# Substitutions in a minibinder against a nuclear transport factor 2 family protein

The target is a nuclear transport factor 2 family protein from Actinomycetes.

Target sequence: MTHPAADRLADAINRHDLDALTACFAPGYATTFPAHPSRSFTGRDQVRSNWEKLFAAFPDIKATVTGVARTDDGVWAEWEFDGSGPDGARFHQRGVIVMVVEGELIARTRFYMEPVDAPQP

Starting binder sequence: MKYKLSIEELREEFKNLVRRLKEEAKKLGLTDEEFVAFLQENQPIDPVQYELPNEFENKEEADKVWEEIFEKMKKKLEKFVEKVKKERQ

Nothing here was tested at the bench: all structures and all effects on binding are a model's predictions.

## 1. Glu41→Pro

Glu41→Pro, in the binder's second helix, came out behind the starting design in the prediction. The glutamate had no lasting contact with the target, and proline only grazed target Pro115. The binder shifted, losing the salt bridge from its Lys4 to target Glu52 and the hydrogen bond from its Gln43 to the target His92 backbone. Proline cannot donate a backbone hydrogen bond and may have distorted the helix. The starting sequence remained the working design.

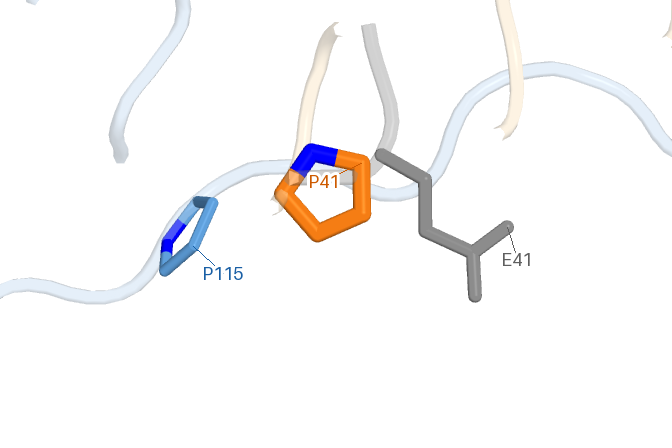
Binder Glu41→Pro near target Pro115, with the old side chain in gray, the new one in orange and target residues in blue. Each close-up shows one of several predicted models, with close polar atoms joined by dashes; the text counts only contacts that most of the models share.

## 2. Glu41→Arg and Ile45→Val

With Glu41→Arg and Ile45→Val together, computed binding went down. Arginine formed a salt bridge with target Asp117. In the binder's third helix, Ile45 had rested against target Phe58 and Pro86, whereas the shorter valine reached only Phe58. The lost nonpolar contact may have outweighed the new charge pair, though neither substitution was tested alone.

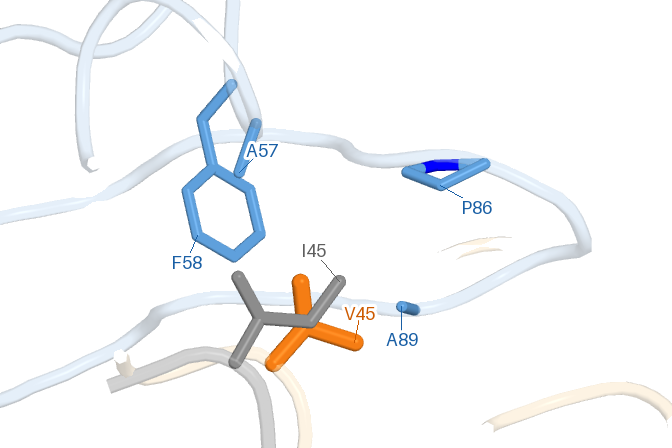
Binder Ile45→Val beside target Ala57, Phe58, Pro86 and Ala89.

## 3. Glu41→Lys and Ile45→Thr

Predicted affinity fell for the mutant combining Glu41→Lys and Ile45→Thr. Lysine merely brushed target Pro115. Threonine lay against target Ala57 and Phe58 but gave up Pro86. Its hydroxyl is plausibly a poor match for this nonpolar patch, although either substitution could have been responsible.

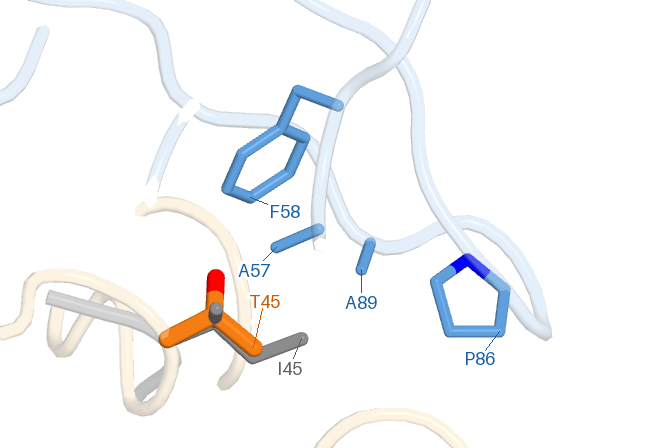
Binder Ile45→Thr with target Ala57, Phe58, Pro86 and Ala89.

## 4. Ile45→Phe

Ile45→Phe left computed binding about level. The ring kept contact with target Phe58 and exchanged Pro86 for Ala57 and Ala89. The patch apparently accommodated a larger hydrophobic group without rewarding it, and the working design retained isoleucine.

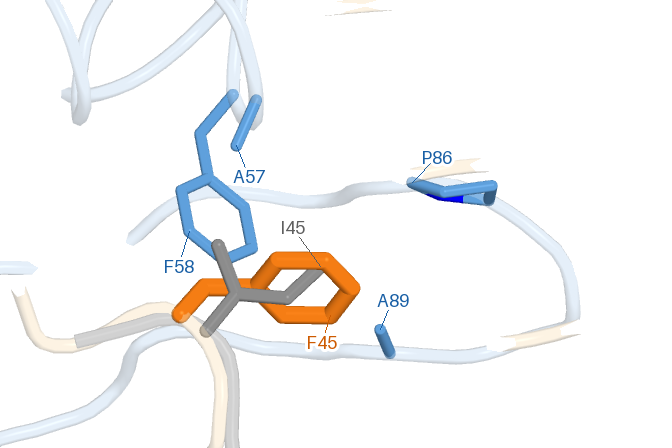
Binder Ile45→Phe among target Ala57, Phe58, Pro86 and Ala89.

## 5. Leu10→Ile and Phe14→His

The pair Leu10→Ile and Phe14→His, both in the binder's first helix, came out behind in the prediction. Isoleucine preserved leucine's contacts with target Lys53 and Ala56. Phenylalanine had touched target Lys53 and Ala57, while histidine sat against Ala57, Phe58 and Pro86. A polar ring in these nonpolar surroundings may have been costly, but so might a β-branched isoleucine within a helix.

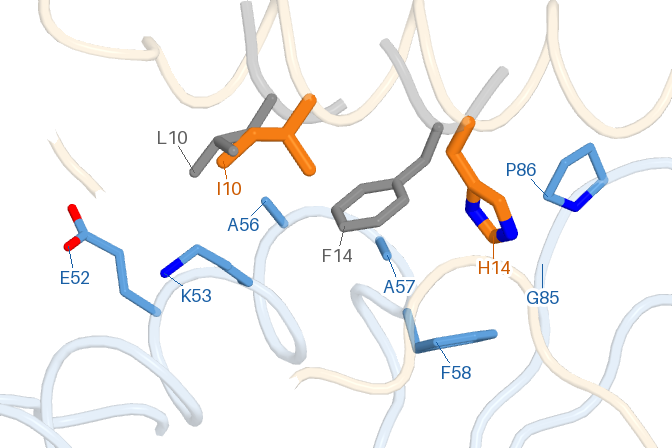
Binder Phe14→His and Leu10→Ile facing target Lys53, Ala56, Ala57, Phe58 and Pro86.

## 6. Ile7→Met

Ile7→Met raised predicted affinity, and this mutant became the working design. From the loop before the binder's first helix, isoleucine had touched target Glu52 and Ala56. Methionine kept both and also reached target Phe55, probably because its chain is longer and more flexible. The gain came despite the loss of the salt bridge between binder Lys4 and target Glu52.

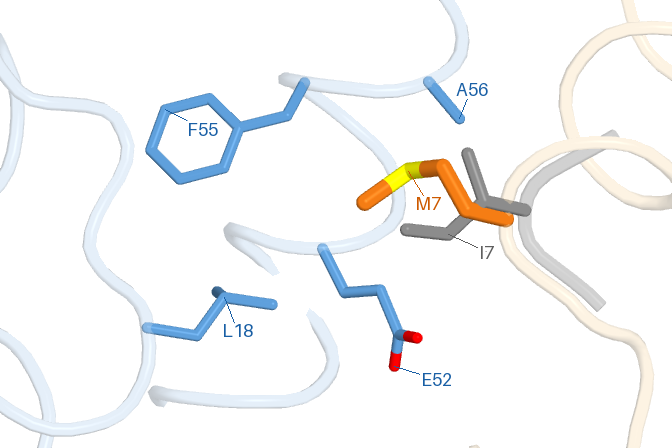
Binder Ile7→Met next to target Leu18, Glu52, Phe55 and Ala56.

## 7. Glu13→Lys

Computed binding went down with Glu13→Lys. Neither side chain at this position in the binder's first helix engaged the target. Elsewhere, binder Met7 lost touch with target Glu52, and binder Gln40 lost its hydrogen bond to the target Gly88 backbone. Any effect of the charge reversal was presumably indirect, and the contacts do not explain it.

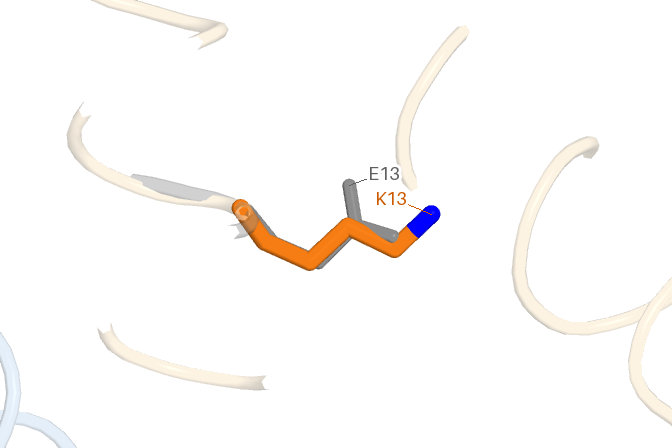
Binder Glu13→Lys, with no target residue near enough to draw.

## 8. Ile45→Ser and Asn54→Asp

Combining Ile45→Ser with Asn54→Asp made predicted affinity fall sharply. Serine still touched target Phe58, but with little nonpolar surface to offer. In a binder loop, Asn54 had leaned on target Ser49, and aspartate hydrogen-bonded to that residue while forming a salt bridge with target Lys53. Like the valine and threonine mutants, this one suggested that binder position 45 needs hydrophobic bulk, but here too a second substitution clouded the inference.

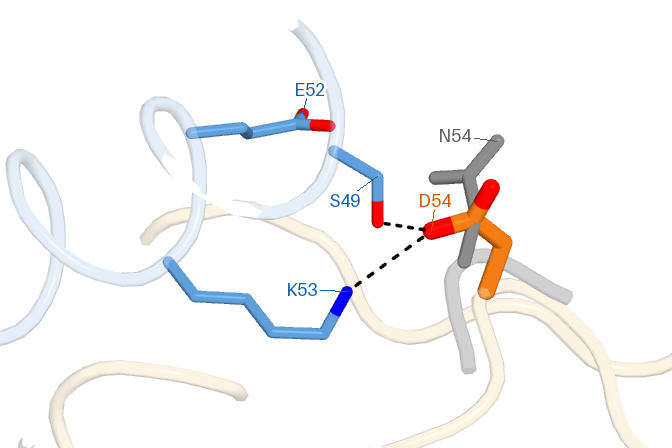
Binder Asn54→Asp near target Ser49, Glu52 and Lys53.

## 9. Glu68→Lys

Glu68→Lys made no appreciable difference to computed binding and was not kept. This position in the binder's fourth helix stayed clear of the target with either charge.

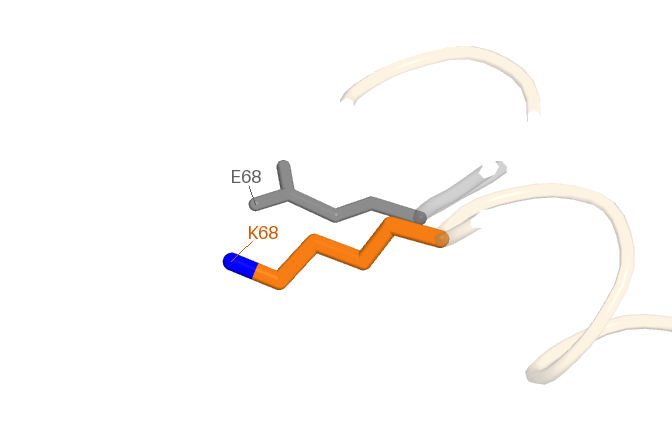
Binder Glu68→Lys, with no target residue within drawing range.

## 10. Glu41→Arg, Asp46→Glu, Gln49→Glu and Pro53→Asn

The mutant carrying Glu41→Arg, Asp46→Glu, Gln49→Glu and Pro53→Asn came out far behind in the prediction. Binder Arg41 hydrogen-bonded to the target Ala118 backbone, and binder Glu49 turned a simple contact with target Arg39 into a salt bridge. However, binder Glu46 only skimmed target Phe91, against which aspartate had nestled. Replacing the binder's loop proline also removed a backbone hydrogen bond to target Lys53. The loop may have lost useful rigidity, but the cost could not be assigned to one substitution.

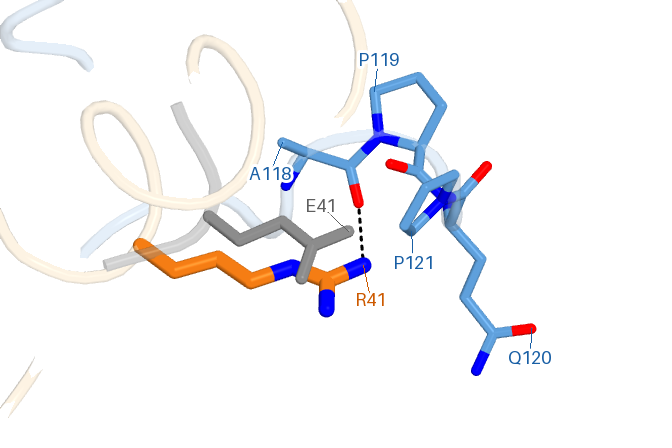
Binder Glu41→Arg alongside target Ala118, Pro119, Gln120 and Pro121.

## 11. Gln40→Leu and Pro47→Lys

With Gln40→Leu and Pro47→Lys, computed binding went up, and both entered the working design. In the binder's second helix, leucine traded glutamine's hydrogen bond to the target Gly88 backbone for contact with target Ala118. In the third helix, proline had lain against target Lys53 and Leu54, whereas lysine had no persistent partner.

Elsewhere, binder Phe14 gained target Phe58, binder Arg11 hydrogen-bonded to the target Phe55 backbone, and binder Lys4 regained its salt bridge with target Glu52. Removing proline may have let the third helix settle differently, although the two substitutions were not separated.

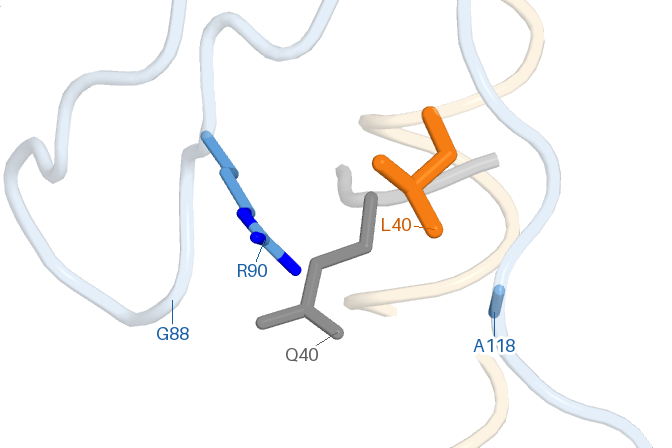
Binder Gln40→Leu near target Gly88, Arg90 and Ala118.

## 12. Lys2→Gly, Lys15→Ala, Leu40→Gln and Gln49→Leu

Predicted affinity rose when Lys2→Gly, Lys15→Ala, Leu40→Gln and Gln49→Leu were made together, giving a new working design. Binder position 2 remained off the target, Ala15 touched target Pro86 as lysine had, and the restored Gln40 kept leucine's contact with target Ala118.

The clearest local change was at binder position 49. Glutamine had by now been hydrogen-bonding to the target Asn50 backbone and touching target Leu54. Leucine instead fitted against target Asn50, Lys53 and Leu54. Covering the nonpolar parts of this target helix is a plausible source of the gain, though not an isolated one.

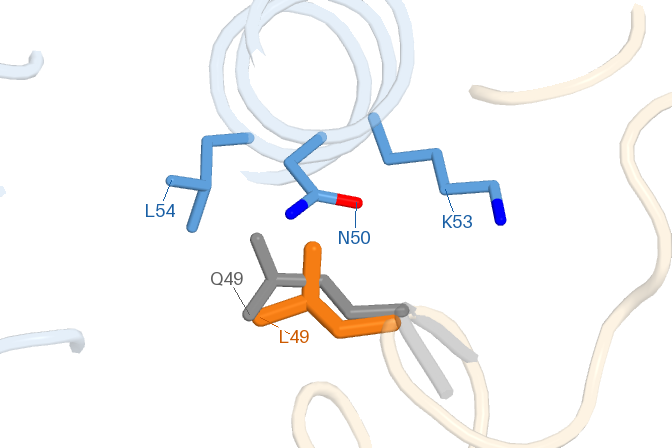
Binder Gln49→Leu against target Asn50, Lys53 and Leu54.

## 13. Tyr3→Ile, Lys47→Ile, Leu52→Phe and Glu71→Lys

Tyr3→Ile, Lys47→Ile, Leu52→Phe and Glu71→Lys together left predicted affinity essentially unchanged, and none was adopted. Binder positions 3, 47 and 71 held no stable contact with the target before or after, so lysine itself seemed unimportant at 47. Binder Leu52 had made a backbone hydrogen bond to target Lys53, which phenylalanine only grazed. That loss was either minor or offset, perhaps by a new contact between binder Tyr50 and target Phe33.

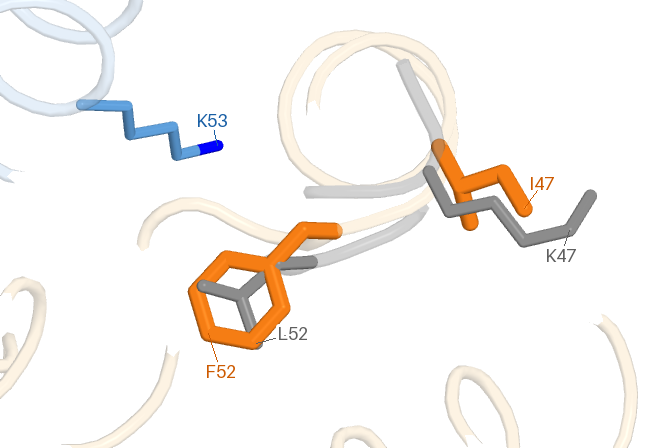
Binder Leu52→Phe and Lys47→Ile with target Lys53.

## 14. Gln43→Arg and Val48→Tyr

The mutant with Gln43→Arg and Val48→Tyr finished behind the working design in the prediction. In the loop after the binder's second helix, glutamine had lightly touched target Arg90, Gln93 and Pro115, and arginine settled against Pro115. Binder Val48 had both rested against target Lys53 and hydrogen-bonded to it through the backbone. Tyrosine contacted target Lys53 and Ala57 but lacked that bond. Its bulk may have displaced the backbone, though the arginine could also have contributed.

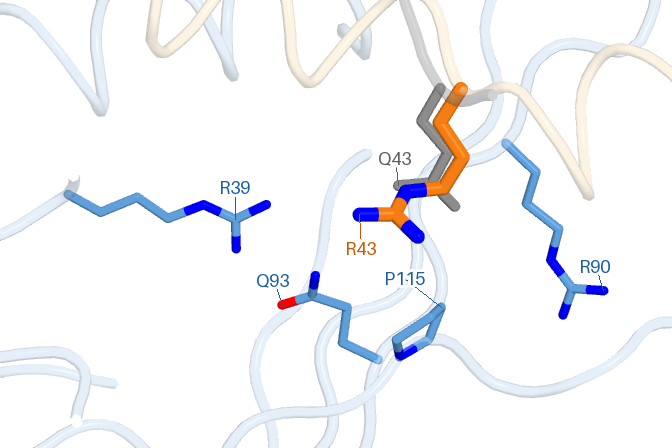
Binder Gln43→Arg among target Arg39, Arg90, Gln93 and Pro115.

## 15. Met7→Tyr and Leu10→His

Met7→Tyr with Leu10→His came out roughly even in the prediction and was not carried forward. Tyrosine kept methionine's contacts with target Phe55 and Ala56 and added a hydrogen bond to the Phe55 backbone. Histidine stayed against target Lys53. Both lost touch with target Glu52, so gains and losses may have balanced.

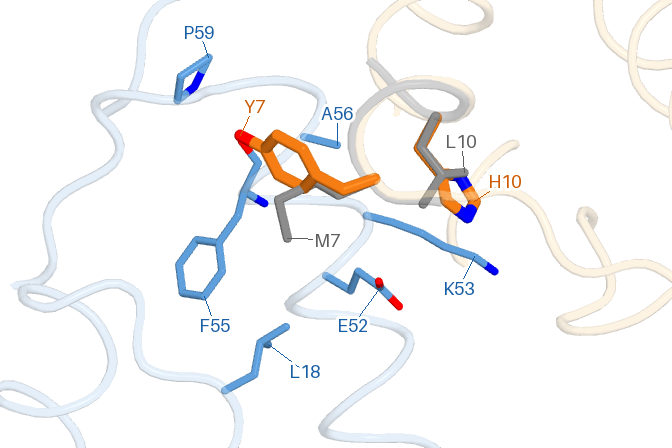
Binder Met7→Tyr and Leu10→His near target Glu52, Lys53, Phe55 and Ala56.

## 16. Ala15→Lys

The reversion Ala15→Lys hardly moved computed binding, and alanine stayed. Both side chains touched target Pro86 from the binder's first helix, suggesting that the atoms nearest the backbone sufficed. Lys15→Ala had therefore probably contributed little to the twelfth mutant's gain.

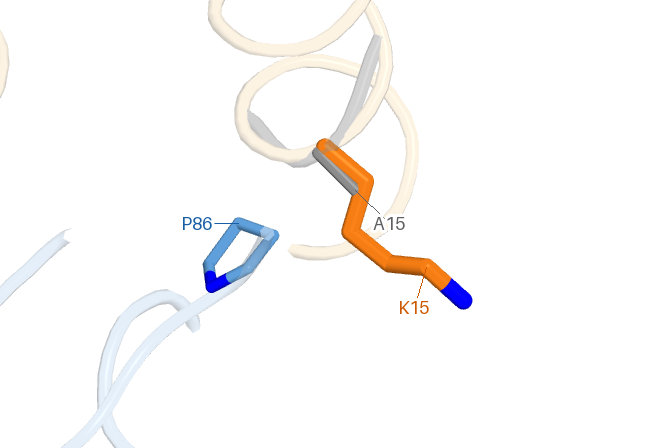
Binder Ala15→Lys beside target Pro86.

## 17. Arg11→Ala

Predicted affinity held about steady with Arg11→Ala. Arginine, in the binder's first helix, had hydrogen-bonded to the target Ala56 backbone and touched target Ala56 and Pro59. Alanine retained only the simple contact with Ala56. The hydrogen bond apparently added little, perhaps because water could replace it. The working design kept arginine.

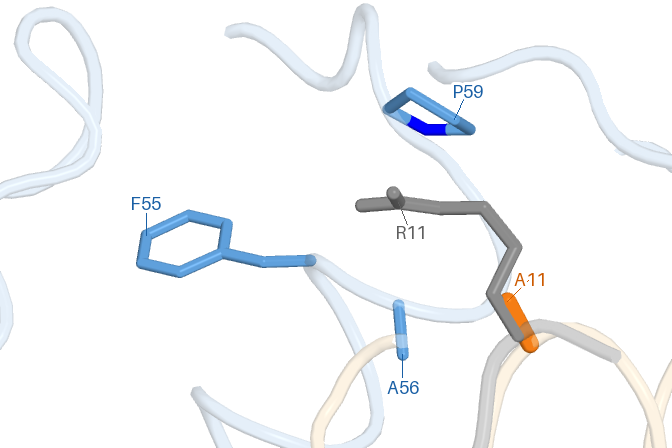
Binder Arg11→Ala with target Phe55, Ala56 and Pro59.

## 18. Val48→Glu

Val48→Glu sent computed binding steeply down and was discarded. Valine's close contact and backbone hydrogen bond with target Lys53 both vanished, and binder Asn54 also lost its hydrogen bond to that lysine. Despite its complementary charge, glutamate found no lasting partner. Together with the tyrosine mutant, this suggested that a compact nonpolar residue here holds the binder's backbone in position against target Lys53.

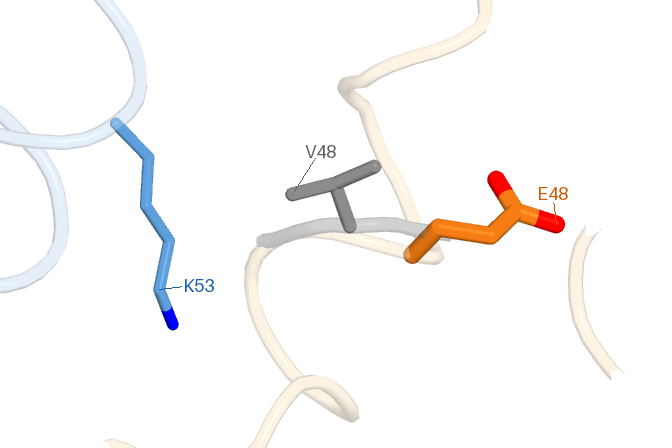
Binder Val48→Glu near target Lys53.

## The final design and the target's preferences

The twelfth mutant was the best overall. It came out far ahead of the start in the prediction, with a confidently modelled interface, and differed from it by Lys2→Gly, Ile7→Met, Lys15→Ala, Pro47→Lys and Gln49→Leu.

Final binder sequence: MGYKLSMEELREEFANLVRRLKEEAKKLGLTDEEFVAFLQENQPIDKVLYELPNEFENKEEADKVWEEIFEKMKKKLEKFVEKVKKERQ

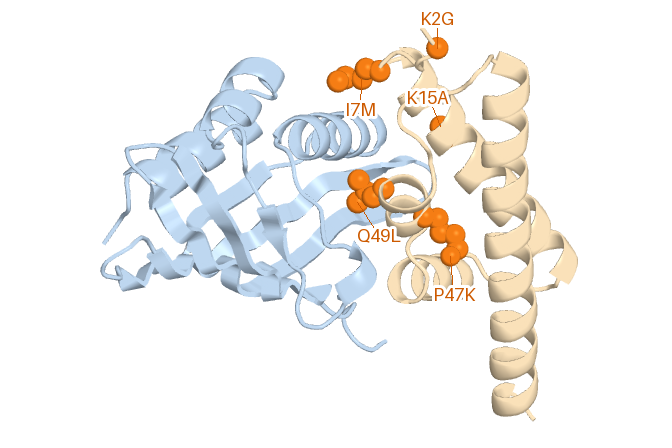
The final complex, with the target in pale blue, the binder in pale orange and side chains that differ from the start as orange spheres.

The predictions favor nonpolar coverage of the target surface from Asn50 to Phe58, together with nearby Pro86. At binder position 7, they favor a side chain long enough to reach target Phe55, such as methionine. At 45, isoleucine or phenylalanine suits target Phe58. Evidence from combined substitutions also points to phenylalanine at binder position 14 and leucine at 49.

Target Lys53 is a focal point, receiving hydrogen bonds from binder Asn54 and the backbones of binder Val48 and Leu52. The predictions favor keeping binder position 48 compact and hydrophobic, and they tolerate more variety at 11, 15, 47 and 68.

They disfavor glutamate at binder position 48, proline at 41, lysine at 13 and, less certainly, small or polar residues at 45. They also give no encouragement to trading nonpolar contact for charge pairs: mutants whose new side chains formed salt bridges with target Asp117, Lys53 or Arg39 all came out behind in the prediction.